Q: What surface does this minibinder cover on its target, a YhbY family RNA-binding protein from Clostridia?

Target: MITGKKRARLRAMANGIRPVVNIGKDGINETVLASIEDALEARELIKINVMENSPISIKDAIDLITEKLKAEPIQVIGKRFVIYRRSTRKPRIEV

Starting binder: NPYASDDVLYNAKVAIDQAKEVIPKMPDPKRAKKVLKKLQEQLEILKKEPTEENFRKKVKIKLEIIGLLTEFDAKEAAKKAKKLNQ

Predicted structure:
């Protein structure tokens, strides 16, 4: 559960990070989800870009990824969005 | 084989191109260039066998390349914050 103060901190951190995943023409398949989950475990807070050639809308990408991976949506800016999931193995963000 | 199609390599190429643009601006460009070259060579080897294990290694390498960019961005943000506090 993320408090309002914790959410505000995550949003501030999100402004300074670069996308780690670009969702392209093949949309979101099992390997894309696996790469996003690996990135969440490594970084906890990640930015994802939905490319112009992608068949999936940013809203649908957010809904699918957050539901499937149990991640918290933090921020949406244009064709980019930020999600957060606390790593059970190696937490990195103390918020 | 779901690992034969591999958007991770495309994503890594984007990160490599960005890293090449910022390396000249880094405090130690020669070190960063060596690190990037080593990571690129590892990606070339891994793409020849599209196994699940090699897919996960490619994801890790992509994140390491982006880590160079994140390190640079953090240093630039710290410089900007320091100037604003003067």
């Amino acid at each position: 559960m993320i408090t309002g103060k914790k959410r505000a901190r995550l949003r501030a951190m999100a402004n300074g990070i670069r996308p780690v995943v670009n969702i392209g023409k093949d949309g979101i398949n099992e390997t894309v989800l696996a790469s996003i989950e690996d990135a969440l475990e490594a970084r906890e807070l990640i930015k994802i870009n939905v490319m112009e050639n992608s068949p999936i809308s940013i809203k649908d990408a957010i809904d699918l990824i957050t539901e499937k991976l149990k991640a918290e949506p933090i921020q949406v800016i244009g064709k980019r969005f930020v999600i957060y999931r606390r790593s059970t193995r190696k937490p990195r963000i103390e918020v | 084989n779901p690992y034969a199609s591999d958007d991770v390599l495309y994503n890594a190429k984007v990160a490599i191109d960005q890293a090449k643009e910022v390396i000249p601006k880094m405090p130690d460009p020669k070190r960063a260039k060596k690190v990037l070259k080593k990571l690129q060579e590892q990606l070339e080897i891994l793409k020849k066998e599209p196994t699940e294990e090699n897919f996960r290694k490619k994801v890790k390498i992509k994140l390491e390349i982006i880590g160079l960019l994140t390190e640079f961005d953090a240093k630039e943000a710290a410089k900007k914050a320091k100037k604003l506090n003067q």

A: It covers a short strand, nearby loops and one face of a helix, mainly using its own first and third helices. All structures and outcomes here are computed, so experiments might disagree.

Q: Does Ile61Leu give the target a stronger partner than the starting design?

A: No, a far weaker one is predicted, so the start remains the incumbent. Binder Ile61, in helix 3, has no steady target contact, yet the variant cannot be placed reliably. The contacts do not explain this.

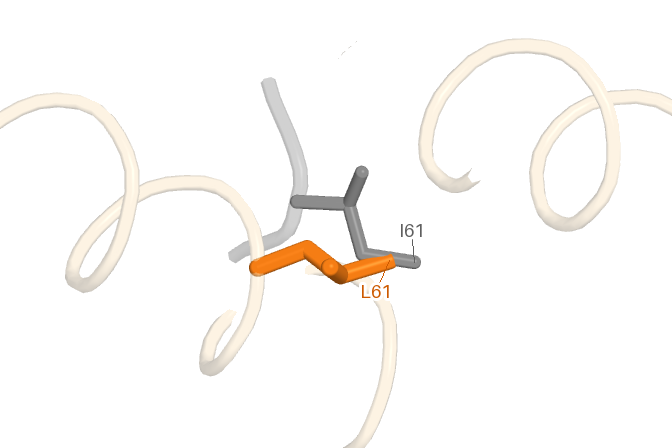
Ile61Leu overlaid on the earlier pose, with the old side chain gray, the new one orange and no target residue (otherwise blue) near enough to draw. These views use one predicted model apiece and draw its polar contacts as dashes; a bond that most other predictions lack is treated as absent in the text.

Q: Is complex formation favoured or disfavoured by Lys62Arg?

A: Favoured in the prediction, making this the incumbent. Both side chains hydrogen-bond from helix 3 to the backbone of target Val20. Elsewhere, binder Asp6 gains packing and a salt bridge with target Lys25, and binder Asp7 meets target Gly24, so the benefit may be indirect.

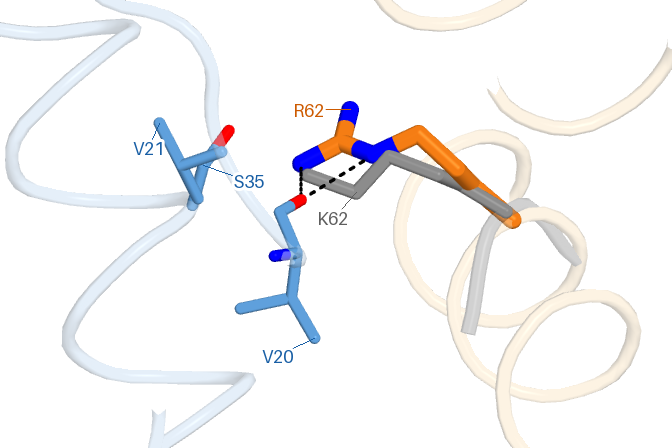
Lys62Arg with target Val20, Val21 and Ser35.

Q: Before I order Tyr3Phe/Arg56Met, does it hurt binding?

A: Yes, predicted binding suffers badly. Binder Tyr3, in a loop, rests on target Thr31, while Arg56 in helix 3 touches target Ala34 and pairs with target Asp38. The variant has no dependable pose. Losing that salt bridge may matter, but neither substitution is isolated.

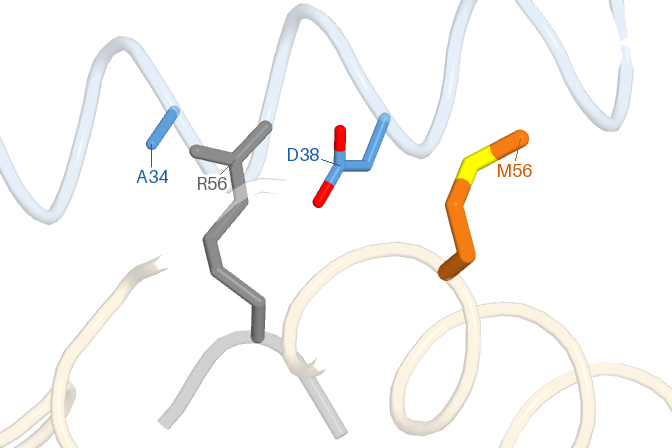
Arg56Met overlaid on the earlier pose, with target Ala34 and Asp38.

Q: Does Val22Glu make a stronger partner than the incumbent?

A: No, a weaker one is expected. Binder Val22, in helix 1, only grazes target Arg18, whereas glutamate packs against it and forms a salt bridge. However, binder Tyr10 and Arg56 lose their packing with target Asn22 and Ala34 respectively, which may outweigh the new pair.

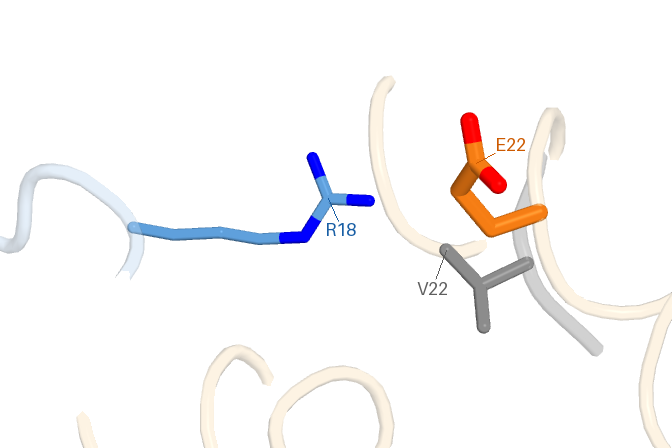
Val22Glu with target Arg18.

Q: Does Asp73Lys favour or disfavour the complex?

A: It strongly disfavours the modelled complex. Binder Asp73, in helix 3, forms a salt bridge with target Arg18, and with lysine no convincing arrangement emerges. Two positive charges facing each other plausibly repel.

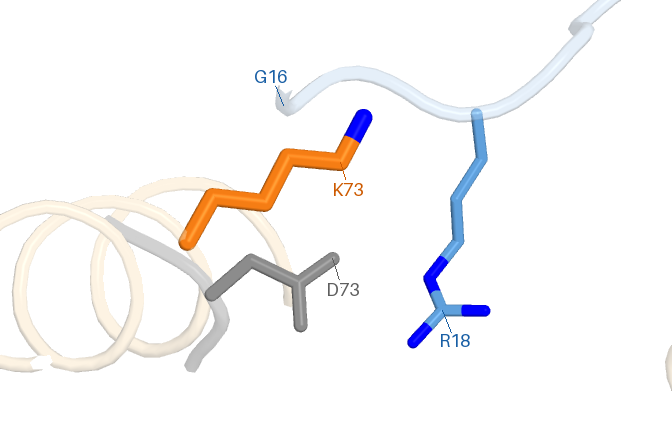
Asp73Lys overlaid on the earlier pose, with target Gly16 and Arg18.

Q: Would Arg62Lys/Asp73Glu hurt binding?

A: Yes, severely, by prediction. The pose becomes uncertain, and with it the bonds to target Val20 and Arg18. Lys62 simply restores the starting residue, which docks in that design, so suspicion falls on Glu73. It keeps the charge, but its extra carbon may misplace it.

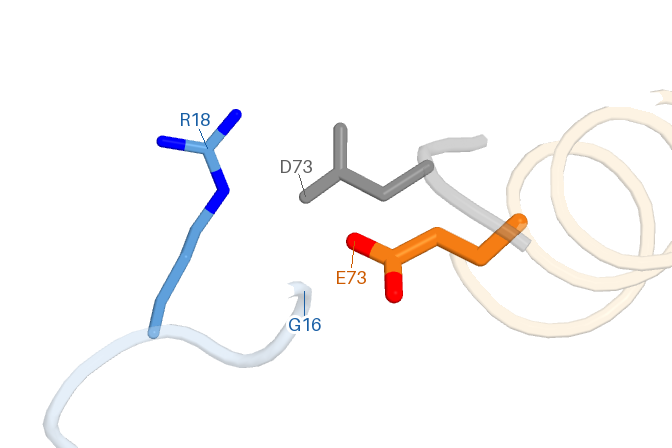
Asp73Glu overlaid on the earlier pose, with target Gly16 and Arg18.

Q: Does the target get a stronger partner from Asn11Asp?

A: No, a much weaker one is computed. Binder Asn11, in helix 1, lies against target Asn22 and hydrogen-bonds to both its backbone and its side chain. Aspartate has a similar shape but lacks the amide's hydrogen-bond donor, perhaps explaining why the variant finds no settled position.

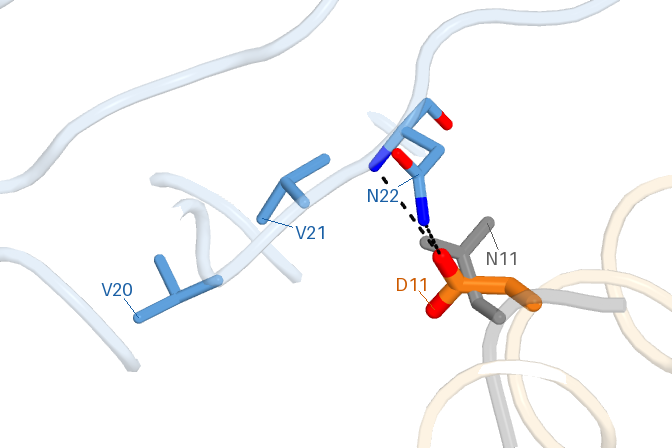
Asn11Asp with target Val20, Val21 and Asn22.

Q: Is the complex favoured or disfavoured by Val8Thr/Arg56Glu?

A: Heavily disfavoured in the model, with no trustworthy pose. Binder Val8, in helix 1, only brushes target Thr31, while binder Arg56 pairs with target Asp38, which glutamate would probably repel. Both variants lacking this arginine fare badly, though each carries another substitution.

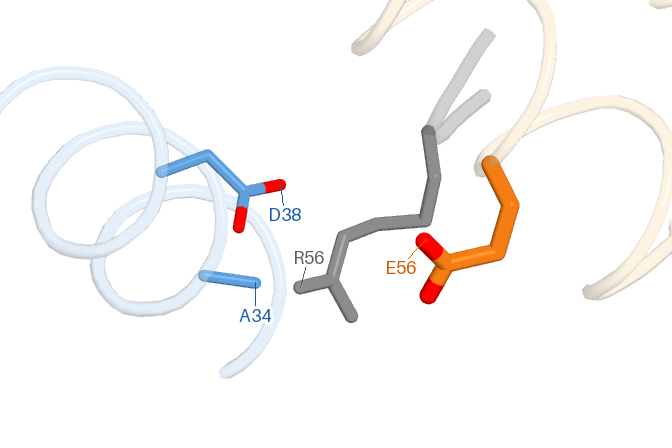
Arg56Glu with target Ala34 and Asp38.

Q: Before Lys38Glu goes on the order sheet, does it hurt binding?

A: No, it is predicted to help, and it joins Lys62Arg in the incumbent. Binder position 38, in helix 2, has no steady target contact with either residue. Binder Tyr10 and Arg56 even lose their packing with target Asn22 and Ala34, so the contacts leave the gain unexplained. Val22Glu loses the same packing, so that alone is unlikely to explain its result.

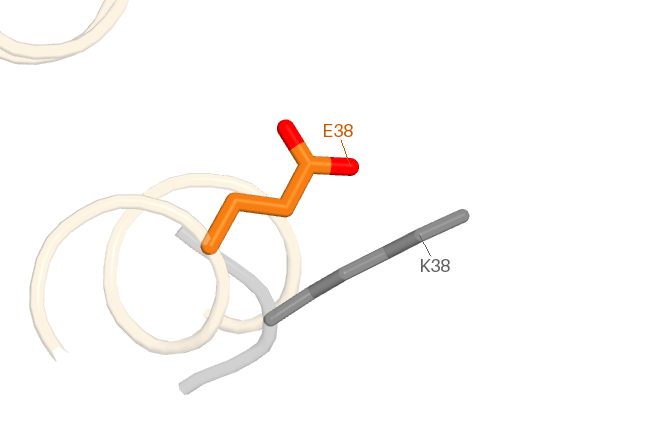
Lys38Glu, with no target residue near enough to draw.

Q: Does Glu52Lys make a stronger partner?

A: No, a roughly equivalent one is predicted, and the incumbent stays. Neither residue at this helix 3 position holds on to the target. Binder Arg56 stops packing against target Asp38, at no evident cost.

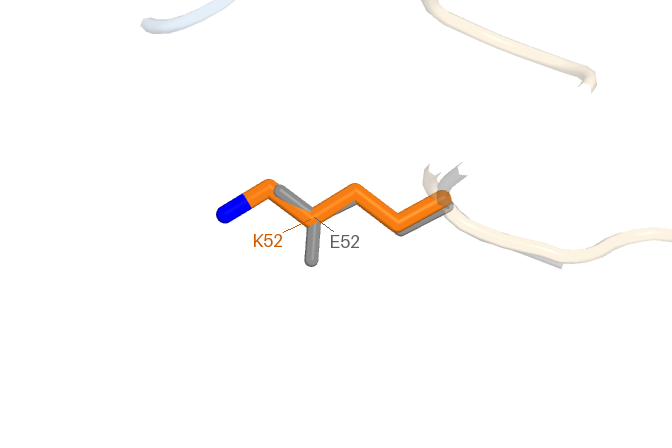
Glu52Lys, with no target residue near enough to draw.

Q: Is association favoured or disfavoured by Asn11Gln?

A: Strongly disfavoured, as modelled. Glutamine keeps the packing and backbone hydrogen bond with target Asn22 but loses the bond to its side chain, and binder Asp6 loses its packing with target Lys25. The amide apparently needs asparagine's shorter reach.

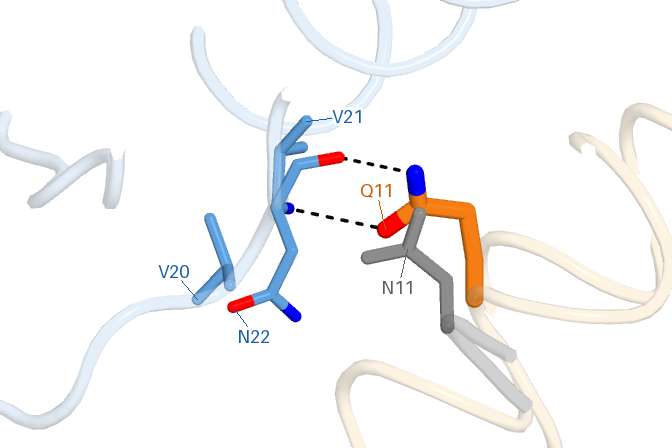
Asn11Gln with target Val20, Val21 and Asn22.

Q: If I order Asp7Arg, does binding suffer?

A: Yes, a large loss is predicted, with no clear docking. Binder Asp7, in helix 1, nestles against target Gly24 and Asp26 and hydrogen-bonds to the backbone of target Lys25 and Asp26. Removing the like-charge pairing looks attractive, but arginine is bulky and cannot accept hydrogen bonds from backbone amides, which probably matters more.

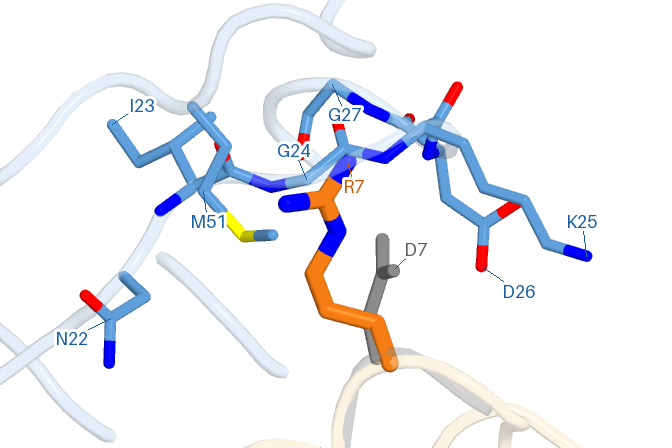
Asp7Arg overlaid on the earlier pose, with target residues including Gly24, Lys25 and Asp26.

Q: Does Asn11Ile offer the target a stronger partner?

A: No, a far weaker one is expected, and its placement is unresolved. Isoleucine's side chain can make neither hydrogen bond to target Asn22. Together with aspartate and glutamine, it suggests that this site needs both the chemistry and the length of asparagine.

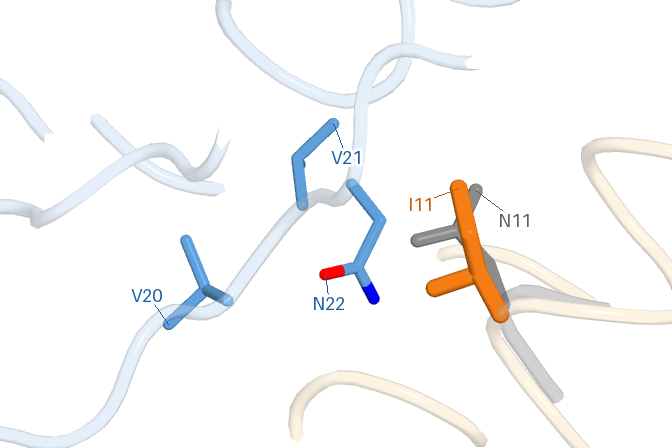
Asn11Ile overlaid on the earlier pose, with target Val20, Val21 and Asn22.

Q: Does Leu63Ile/Leu69Gln favour or disfavour complex formation?

A: It greatly disfavours it in the prediction. In helix 3, binder Leu63 touches target Val20, Asp38 and Ala39, and isoleucine trades the Val20 contact for target Arg43. Binder Gln69 still lies against target Arg18, as leucine does, but is more polar. Altered branching or reduced hydrophobic packing could be responsible, and the two cannot be separated.

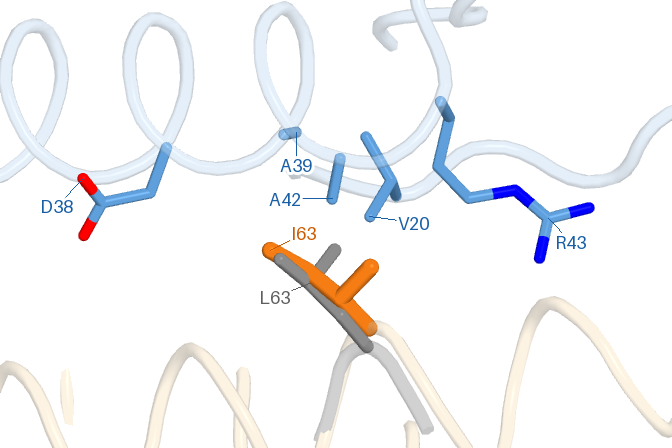
Leu63Ile with target Val20, Asp38, Ala39, Ala42 and Arg43.

Q: Before I order Tyr10Gly, does it harm binding?

A: Yes, computed binding drops sharply. Binder Tyr10, in helix 1, leans on target Met51, and glycine loses that contact. Packing against target Asp38 also shifts from binder Arg56 to Val59. The missing ring and glycine's tendency to loosen helices may both contribute.

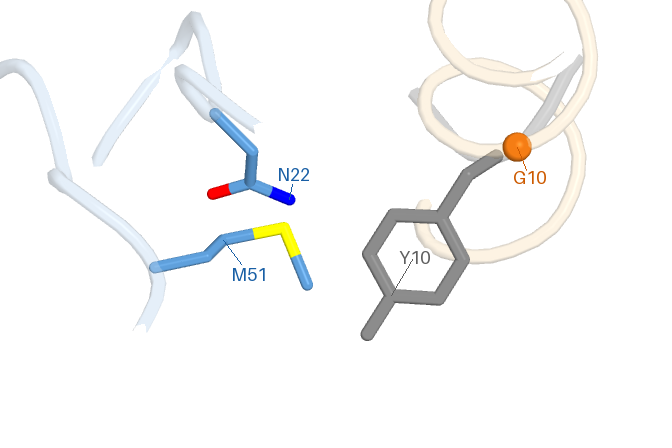
Tyr10Gly with target Asn22 and Met51.

Q: Does Arg62Lys/Ile65Leu give a stronger partner than the incumbent?

A: Yes, a stronger one is predicted, and both helix 3 substitutions are kept. Binder Lys62 retains the hydrogen bond to the backbone of target Val20, and position 65 has no steady target contact before or after. The contacts do not explain the gain, and neither substitution can take sole credit.

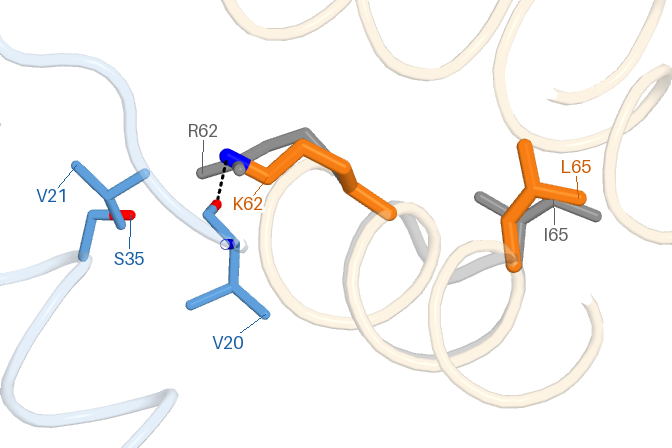
Arg62Lys/Ile65Leu with target Val20, Val21 and Ser35.

Q: Which design is best overall?

A: That one, which has a confidently modelled interface and is predicted to bind far better than the start. With position 62 back to lysine, it differs only by Lys38Glu/Ile65Leu, neither in steady contact with the target.

Final binder: NPYASDDVLYNAKVAIDQAKEVIPKMPDPKRAKKVLKELQEQLEILKKEPTEENFRKKVKIKLELIGLLTEFDAKEAAKKAKKLNQ

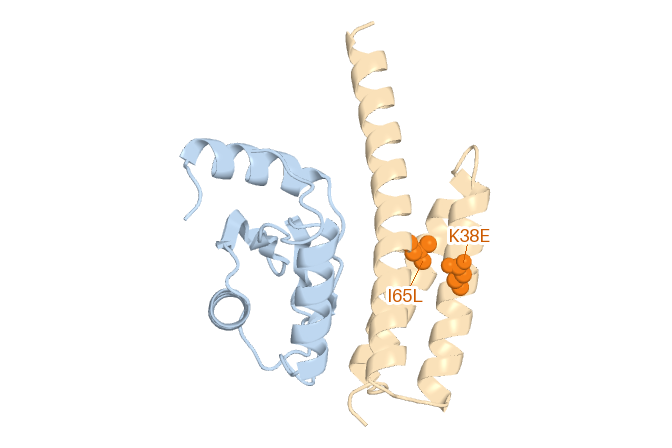
The final complex, with the target pale blue, the binder pale orange and the Lys38Glu/Ile65Leu side chains as orange spheres.

Q: What does this target want from a binder?

A: On binder helix 1, the predictions favour a short hydrogen-bond acceptor, Asp7, at the backbone of target Lys25 and Asp26, a short amide, Asn11, at target Asn22, and an aromatic ring, Tyr10, on target Met51. Binder Asp6 adds a salt bridge to target Lys25.

On helix 3, they favour a short acid, Asp73, opposite target Arg18, and lysine or arginine at 62 for the backbone of target Val20. Less certainly, they favour positive Arg56 opposite target Asp38, and leucines at 63 and 69 against target Val20 and Arg18. Binder Phe55, Val59 and Ile66 add nonpolar packing.

They argue against reversing the charges that bond to the target, removing the ring at 10, or assuming that a conservative swap is harmless or a new salt bridge helpful. They favour preserving these contacts while exploring positions outside the interface, though Ile61Leu shows that those carry risk too.